# Design review: a strand-rich minibinder against dTDP-4-dehydrorhamnose 3,5-epimerase

The target is bacterial dTDP-4-dehydrorhamnose 3,5-epimerase, an enzyme of the pathway that makes the activated sugar dTDP-L-rhamnose. Every structure and binding outcome below is a computed prediction; nothing here has been measured.

Target sequence: MKEIKSYSKGRIHDVTAKPLHKFLDERGWLAELFRSDEMDPAVMPAMAYISMTQPGVARGPHEHKDQTDYFCFIGPSNFKVYLWDARPDSPTFGVKQLLFAGLDSPMMLVVPPGVVHAYRNVGVDNGIVFNGPNRLYAGQGKSEPVDEIRHEEDGESPFRLD

Starting binder, 68 residues: FDFDFDFDFSEVVSYFDDNIKVVRYSDDNGNYLIVIVYTSDDGNYTITIIIIKTEKGMRAVVRYTRKR

## The starting design and how it sits

The binder's fifth strand lies along a target edge running from Arg27 to Ser36. Met58, Ala60, Val62, Tyr64 and Arg66 make backbone hydrogen bonds there. Between them, Arg59 forms a salt bridge with target Glu32, and Arg63 forms one with target Asp25. Val62 packs among Trp29, Ala31, Leu33 and Ile74 of the target.

Strands 3 and 4 cover a greasier patch. Binder Ile36 packs against target Ile50, Tyr38 against Met52 and Ile128, Ile49 against Phe130, and Tyr45 and Ile47 against Pro76. In the N-terminal loop, Phe1 rests on target Leu30. This design is the first incumbent.

## F1V + I49R

From what the model says, F1V + I49R likely diminishes binding by a wide margin, and the incumbent stays. Phe1, in the N-terminal loop, had packed on target Leu30, and Ile49, on strand 4, on target Phe130. The model no longer places the mutant reliably, so no new contacts can be read. A likely reason is that Arg49 brings charge to a spot where a greasy side chain had met an aromatic one. The part played by F1V is unresolved.

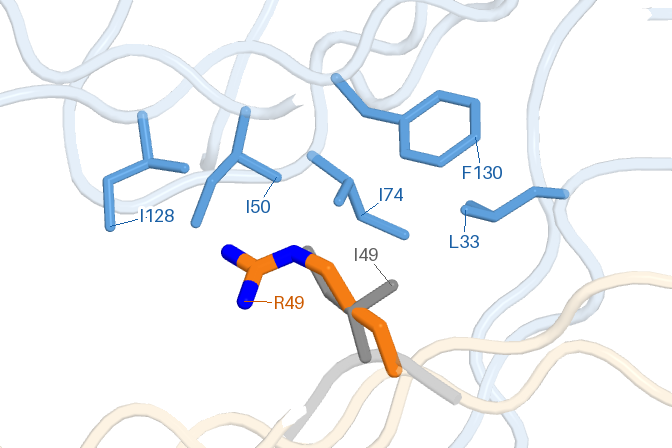
Close-up of I49R, with the old side chain gray, the new one orange, and target residues including Ile50, Ile128 and Phe130 blue. Each close-up shows one of several predicted models, with close polar atoms joined by dashes; some don't hold up in repeat predictions, and the text doesn't count them.

## Y38L + I51K

Following Y38L + I51K, this binder is predicted to bind the target much less tightly than the incumbent, which is kept. Tyr38, on strand 3, had packed on target Met52 and Ile128. Ile51, on strand 4, had made only marginal contact with Ala48 and Phe130. Again the predicted placement is too uncertain to interpret. Leu38 is smaller and not aromatic, while Lys51 adds charge beside a nonpolar patch; either could contribute, and the pair cannot be separated.

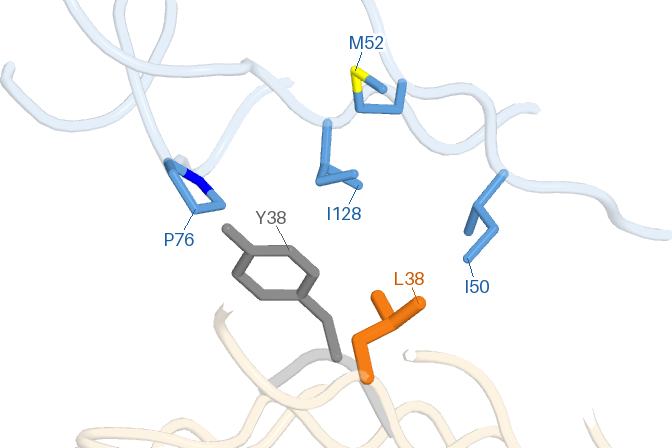
Close-up of Y38L, with target Ile50, Met52, Pro76 and Ile128 drawn.

## A60V + Y64R

Outcome of A60V + Y64R: in the model, this strongly destabilizes the complex with the target, and the incumbent remains. Both residues sit on strand 5. Ala60 had packed on target Leu33 and Phe34 while its backbone bonded to both; Tyr64 had packed on target Trp29, also with backbone pairing. No dependable pose survives to show what replaced these contacts. Val60 is bulkier than alanine, and Arg64 gives up an aromatic ring facing a tryptophan, so both changes are plausible culprits.

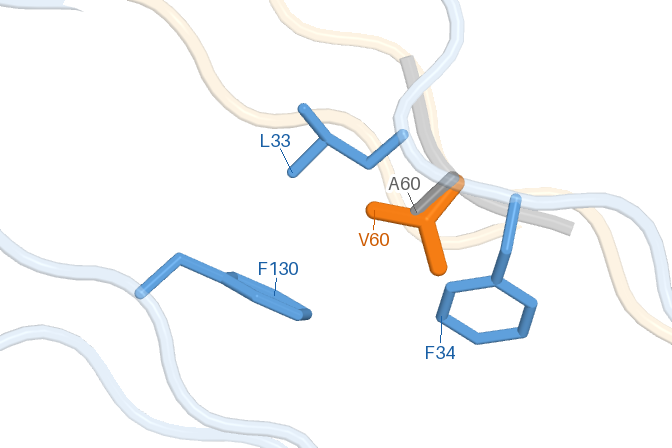
Close-up of A60V, with target Leu33, Phe34 and Phe130 drawn.

## Y32K + M58Q

From what the model says, Y32K + M58Q likely enhances binding, and this design becomes the incumbent. Residue 32, on strand 3, has no steady target contact before or after. Residue 58, on strand 5, keeps its packing on target Phe34 and Met44 and its backbone hydrogen bonds to Ser36. Gln58 adds a side-chain hydrogen bond to the backbone of target Pro45, something methionine's nonpolar side chain is poorly suited to provide.

The pose also shifts: binder Ile20 now packs on target Ile50, and Asp41 hydrogen-bonds to Asn126. The new polar contact probably helps, but the gain belongs to the pair.

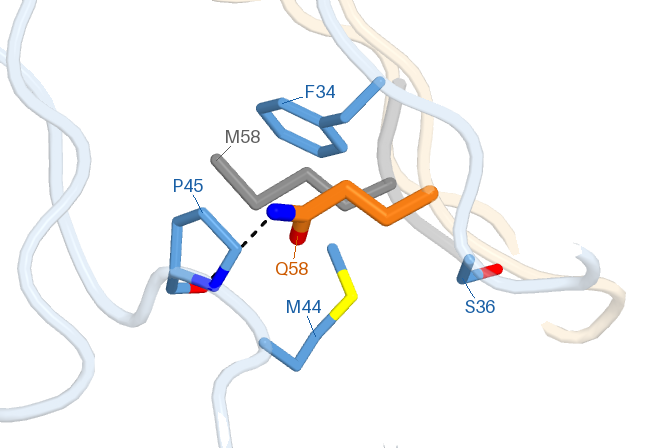
Close-up of M58Q, with target Phe34, Ser36, Met44 and Pro45 drawn.

## Y38I + R63Y + Y64F

Following Y38I + R63Y + Y64F, this binder is predicted to bind the target less tightly than the incumbent, which holds its place. On strand 3, Ile38 trades the tyrosine's contact with target Met52 for one with Ile50, keeping Ile128. On strand 5, Tyr63 still packs on target Leu30 but loses arginine's salt bridge with Asp25. Phe64 retains both the packing and the backbone pairing with Trp29. Phe1 also packs on Leu30 here, without rescuing the design. The lost charge pair is a reasonable suspect, though three mutations share the result.

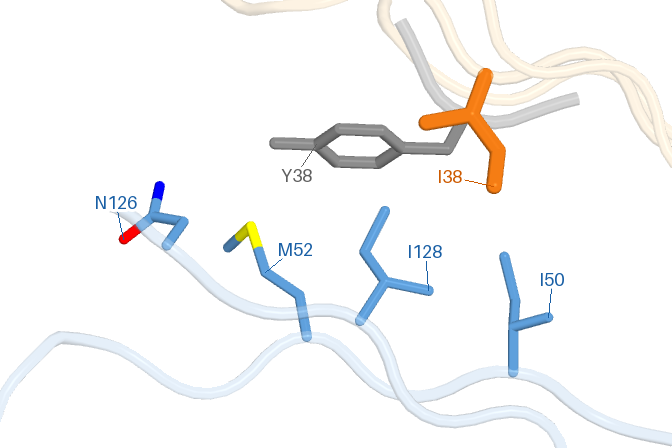
Close-up of Y38I, with target Ile50, Met52, Asn126 and Ile128 drawn.

## V13S + Y15E

Outcome of V13S + Y15E: the complex with the target is predicted to be left essentially unchanged, so the incumbent stays. Both residues lie on strand 1 and have no steady target contact in either version. Elsewhere, binder Arg59 forms a salt bridge with target Glu32 that the incumbent's pose lacks, yet no clear benefit follows. The small effect fits the distance of both positions from the interface.

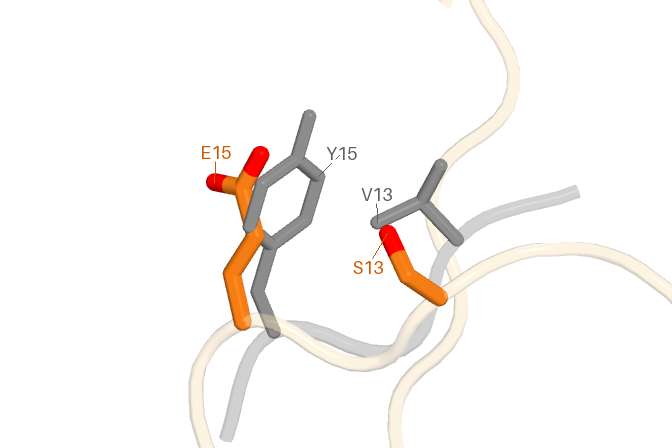
Close-up of V13S and Y15E, where no target residue is close enough to be drawn.

## F3I + F16R + E55K

From what the model says, F3I + F16R + E55K likely has no appreciable effect on binding, and the incumbent is retained. Residue 3 is in the N-terminal loop, residue 16 on strand 1, and residue 55 in the loop before strand 5. None holds a steady target contact before or after, even though two of the mutations introduce positive charge. Positions this far from the target have little direct means of changing the interface.

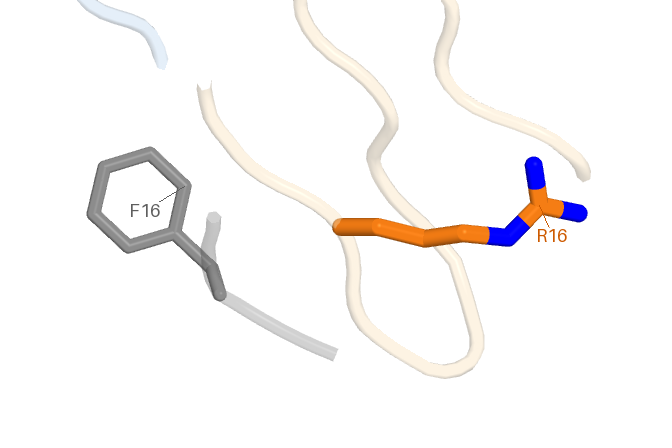
Close-up of F16R, with the old binder laid onto the new pose and no target residue close enough to be drawn.

## Q58H + Y64E

Following Q58H + Y64E, this binder is predicted to bind the target less tightly, and the incumbent stands. On strand 5, His58 keeps the packing on target Phe34 and Met44 and the backbone bonds to Ser36, but loses glutamine's side-chain hydrogen bond to the backbone of Pro45. Glu64 still packs on Trp29, keeps the backbone pairing and adds another hydrogen bond to that residue. That extra bond evidently does not compensate for the pair's costs, which may include the lost Pro45 contact and the lost aromatic ring.

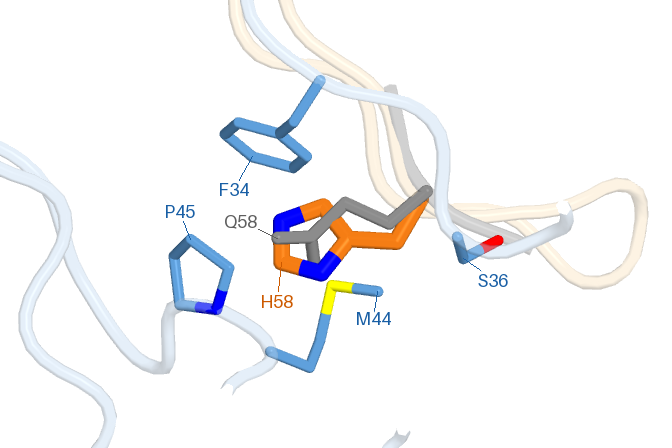
Close-up of Q58H, with target Phe34, Ser36, Met44 and Pro45 drawn.

## N29D + E55K

Outcome of N29D + E55K: the model leaves the complex with the target about as stable as before, and the incumbent is unchanged. Both residues sit in loops without steady target contact, and the substitutions do not alter that. Around target Glu32, binder Arg59 gains a salt bridge while Val61 loses its packing. These changes may offset each other, but the contacts do not prove it.

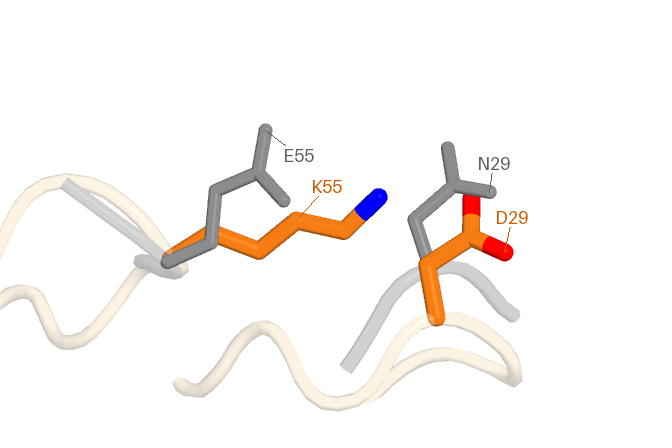
Close-up of N29D and E55K, where no target residue is close enough to be drawn.

## N29D + N44K + R59Y

From what the model says, N29D + N44K + R59Y likely has no appreciable effect on binding, so the incumbent stays. Asp29 and Lys44 are loop residues without steady target contact. Residue 59, on strand 5, packs on target Arg35 as either arginine or tyrosine, and the incumbent's pose has no salt bridge here to lose. That retained packing may explain the tolerance. Binder Ile49 additionally packs on target Leu33, with no clear gain.

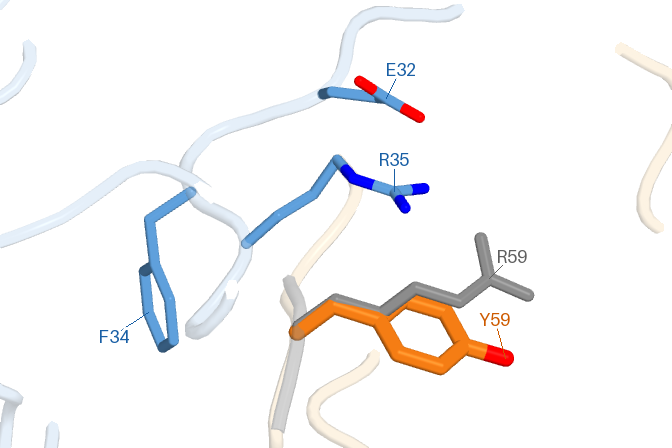
Close-up of R59Y, with target Glu32, Phe34 and Arg35 drawn.

## F7Y + V13S + F16R

Following F7Y + V13S + F16R, this binder is predicted to bind the target more tightly, and it becomes the incumbent. Residue 7 is in the N-terminal loop; residues 13 and 16 are on strand 1. All three become more polar, yet none has a steady target contact before or after.

Binder Arg59 gains its salt bridge with target Glu32, while Ala60 loses packing on Leu33. The same salt bridge appeared with V13S + Y15E and with N29D + E55K, without a clear improvement, so it is not a sufficient explanation. The contacts leave the cause open, and no single mutation can claim the gain.

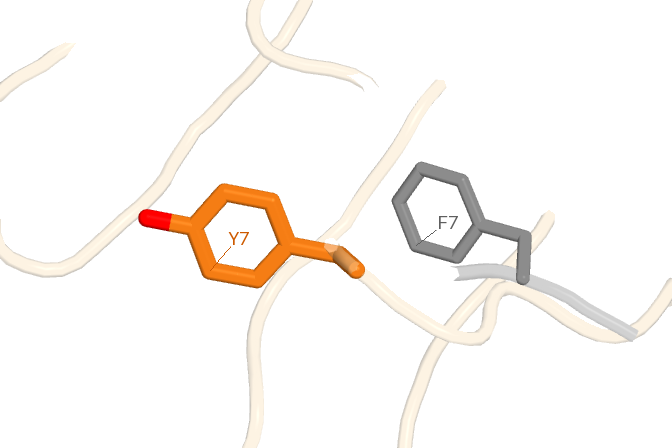
Close-up of F7Y, with the old binder laid onto the new pose and no target residue close enough to be drawn.

## R63Y + Y64K

Outcome of R63Y + Y64K: in the model, this destabilizes the complex with the target, and the incumbent is kept. Both mutations are on strand 5. Tyr63 still packs on target Leu30 but cannot replace arginine's salt bridge with Asp25. Lys64 keeps the backbone pairing and some packing on Trp29, but loses tyrosine's contact with Gly28. Farther away, binder Tyr38 stops packing on Met52. Losing the charge pair probably hurts, although Y64K may share the blame.

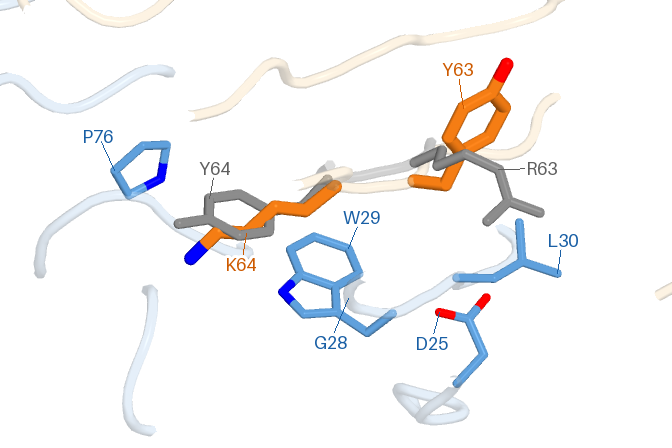
Close-up of R63Y and Y64K, with target Asp25, Gly28, Trp29, Leu30 and Pro76 drawn.

## N19Q + K21V + V23T

From what the model says, N19Q + K21V + V23T likely has no appreciable effect on binding, and the incumbent remains. Residue 19 is in a loop, while 21 and 23 are on strand 2. None has a steady target contact in the incumbent. Gln19 reaches target Met52 only marginally, and Val21 and Thr23 add nothing at the interface. So slight a contact offers little reason to expect a change.

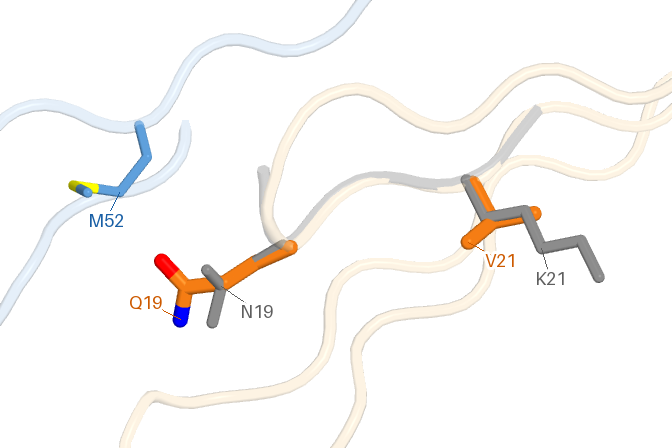
Close-up of N19Q and K21V, with target Met52 drawn.

## N44K + I52L

Following N44K + I52L, this binder is predicted to bind the target as tightly as the incumbent, which stays in place. Residue 44 is in the loop before strand 4, and residue 52 is on that strand. Neither touches the target steadily in either version. Leucine also preserves the greasy character of isoleucine, so a near-neutral result is unsurprising.

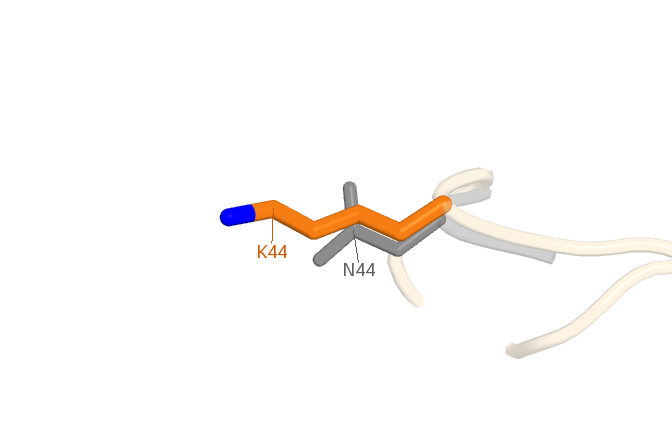
Close-up of N44K, where no target residue is close enough to be drawn.

## I34T + N44K + E55K

Outcome of I34T + N44K + E55K: the complex with the target is predicted to stay about as stable, and the incumbent is retained. Residue 34 is on strand 3; 44 and 55 are in loops. All three lack steady target contact before and after. Thr34 is more polar than isoleucine, and the two lysines add positive charge, but none of this creates a lasting interaction with the target.

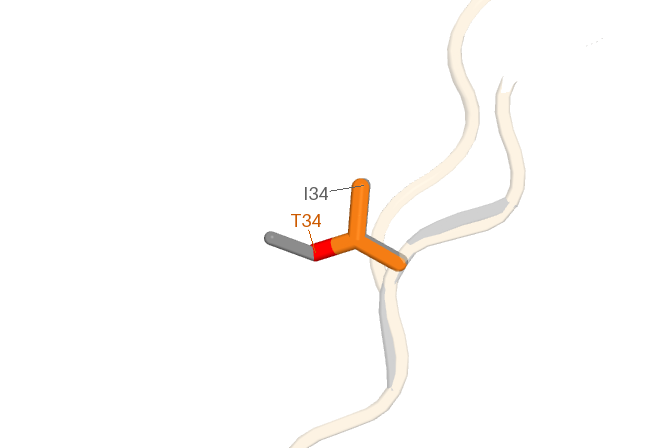
Close-up of I34T, where no target residue is close enough to be drawn.

## Y38K + R59Y + Y64F

From what the model says, Y38K + R59Y + Y64F likely diminishes binding by a wide margin, leaving the incumbent in place. On strand 3, Lys38 abandons tyrosine's packing on target Met52 and Ile128 for a marginal touch on Ile50. Binder Ile20 and Ile36 also lose their packing on Ile50.

On strand 5, Tyr59 keeps the Arg35 contact but gives up the salt bridge with Glu32. Phe64 keeps Trp29 but not Gly28. A charged lysine suits this nonpolar patch poorly, which may account for much of the damage, though the mutations were not tested apart.

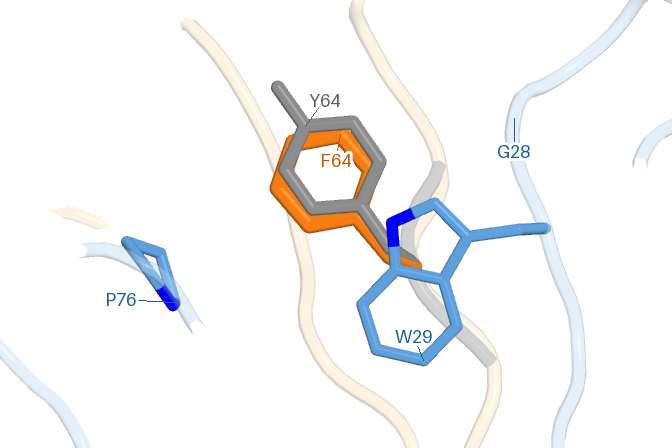
Close-up of Y64F, with target Gly28, Trp29 and Pro76 drawn.

## The best design

The overall best is the incumbent carrying Y32K + M58Q + F7Y + V13S + F16R. It is predicted to bind far better than the starting design, with a confidently modelled interface.

Final binder sequence: FDFDFDYDFSEVSSYRDDNIKVVRYSDDNGNKLIVIVYTSDDGNYTITIIIIKTEKGQRAVVRYTRKR

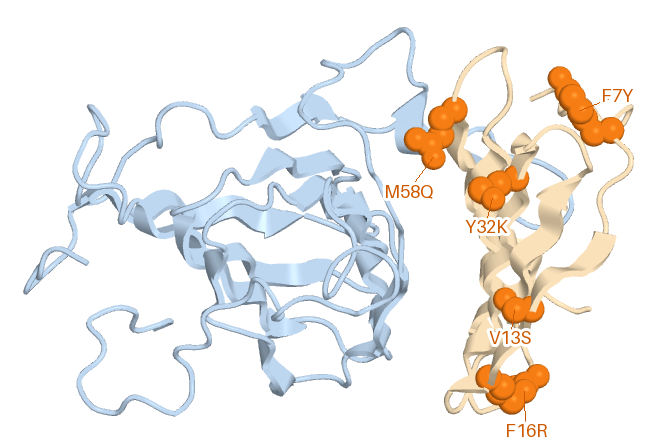
The whole final complex, with the target pale blue, the binder pale orange, and side chains that differ from the start shown as orange spheres.

## What this target wants from a binder

The predictions favor a fifth strand that pairs along the target's edge from Arg27 to Ser36. At position 58, they favor glutamine, which combines packing on Phe34 and Met44 with a side-chain hydrogen bond to Pro45's backbone. Its advantage over methionine and histidine was seen only alongside other mutations.

Keep arginine at 63 to pair with Asp25: both designs with tyrosine there are predicted to be weaker, though each also changed residue 64. Keep tyrosine at 64 beside Trp29. Arginine, phenylalanine, glutamate and lysine all appeared in weaker designs, always with companion mutations. Arginine at 59 can pair with Glu32, but the evidence that it is required is mixed.

The patch formed by Ile50, Met52, Ile128 and Phe130 wants greasy or aromatic side chains. Tyr38 is the safest choice there, since designs with leucine, isoleucine or lysine all fared worse in combination. Avoid placing charge at 49 or 38, and treat bulk at 60 with caution.

Away from the interface, many substitutions look neutral, including lysine at 44 and 55. More polar residues at 7, 13 and 16 accompanied a predicted gain, but the contacts do not show why; that combination is worth keeping together until its members are tested separately.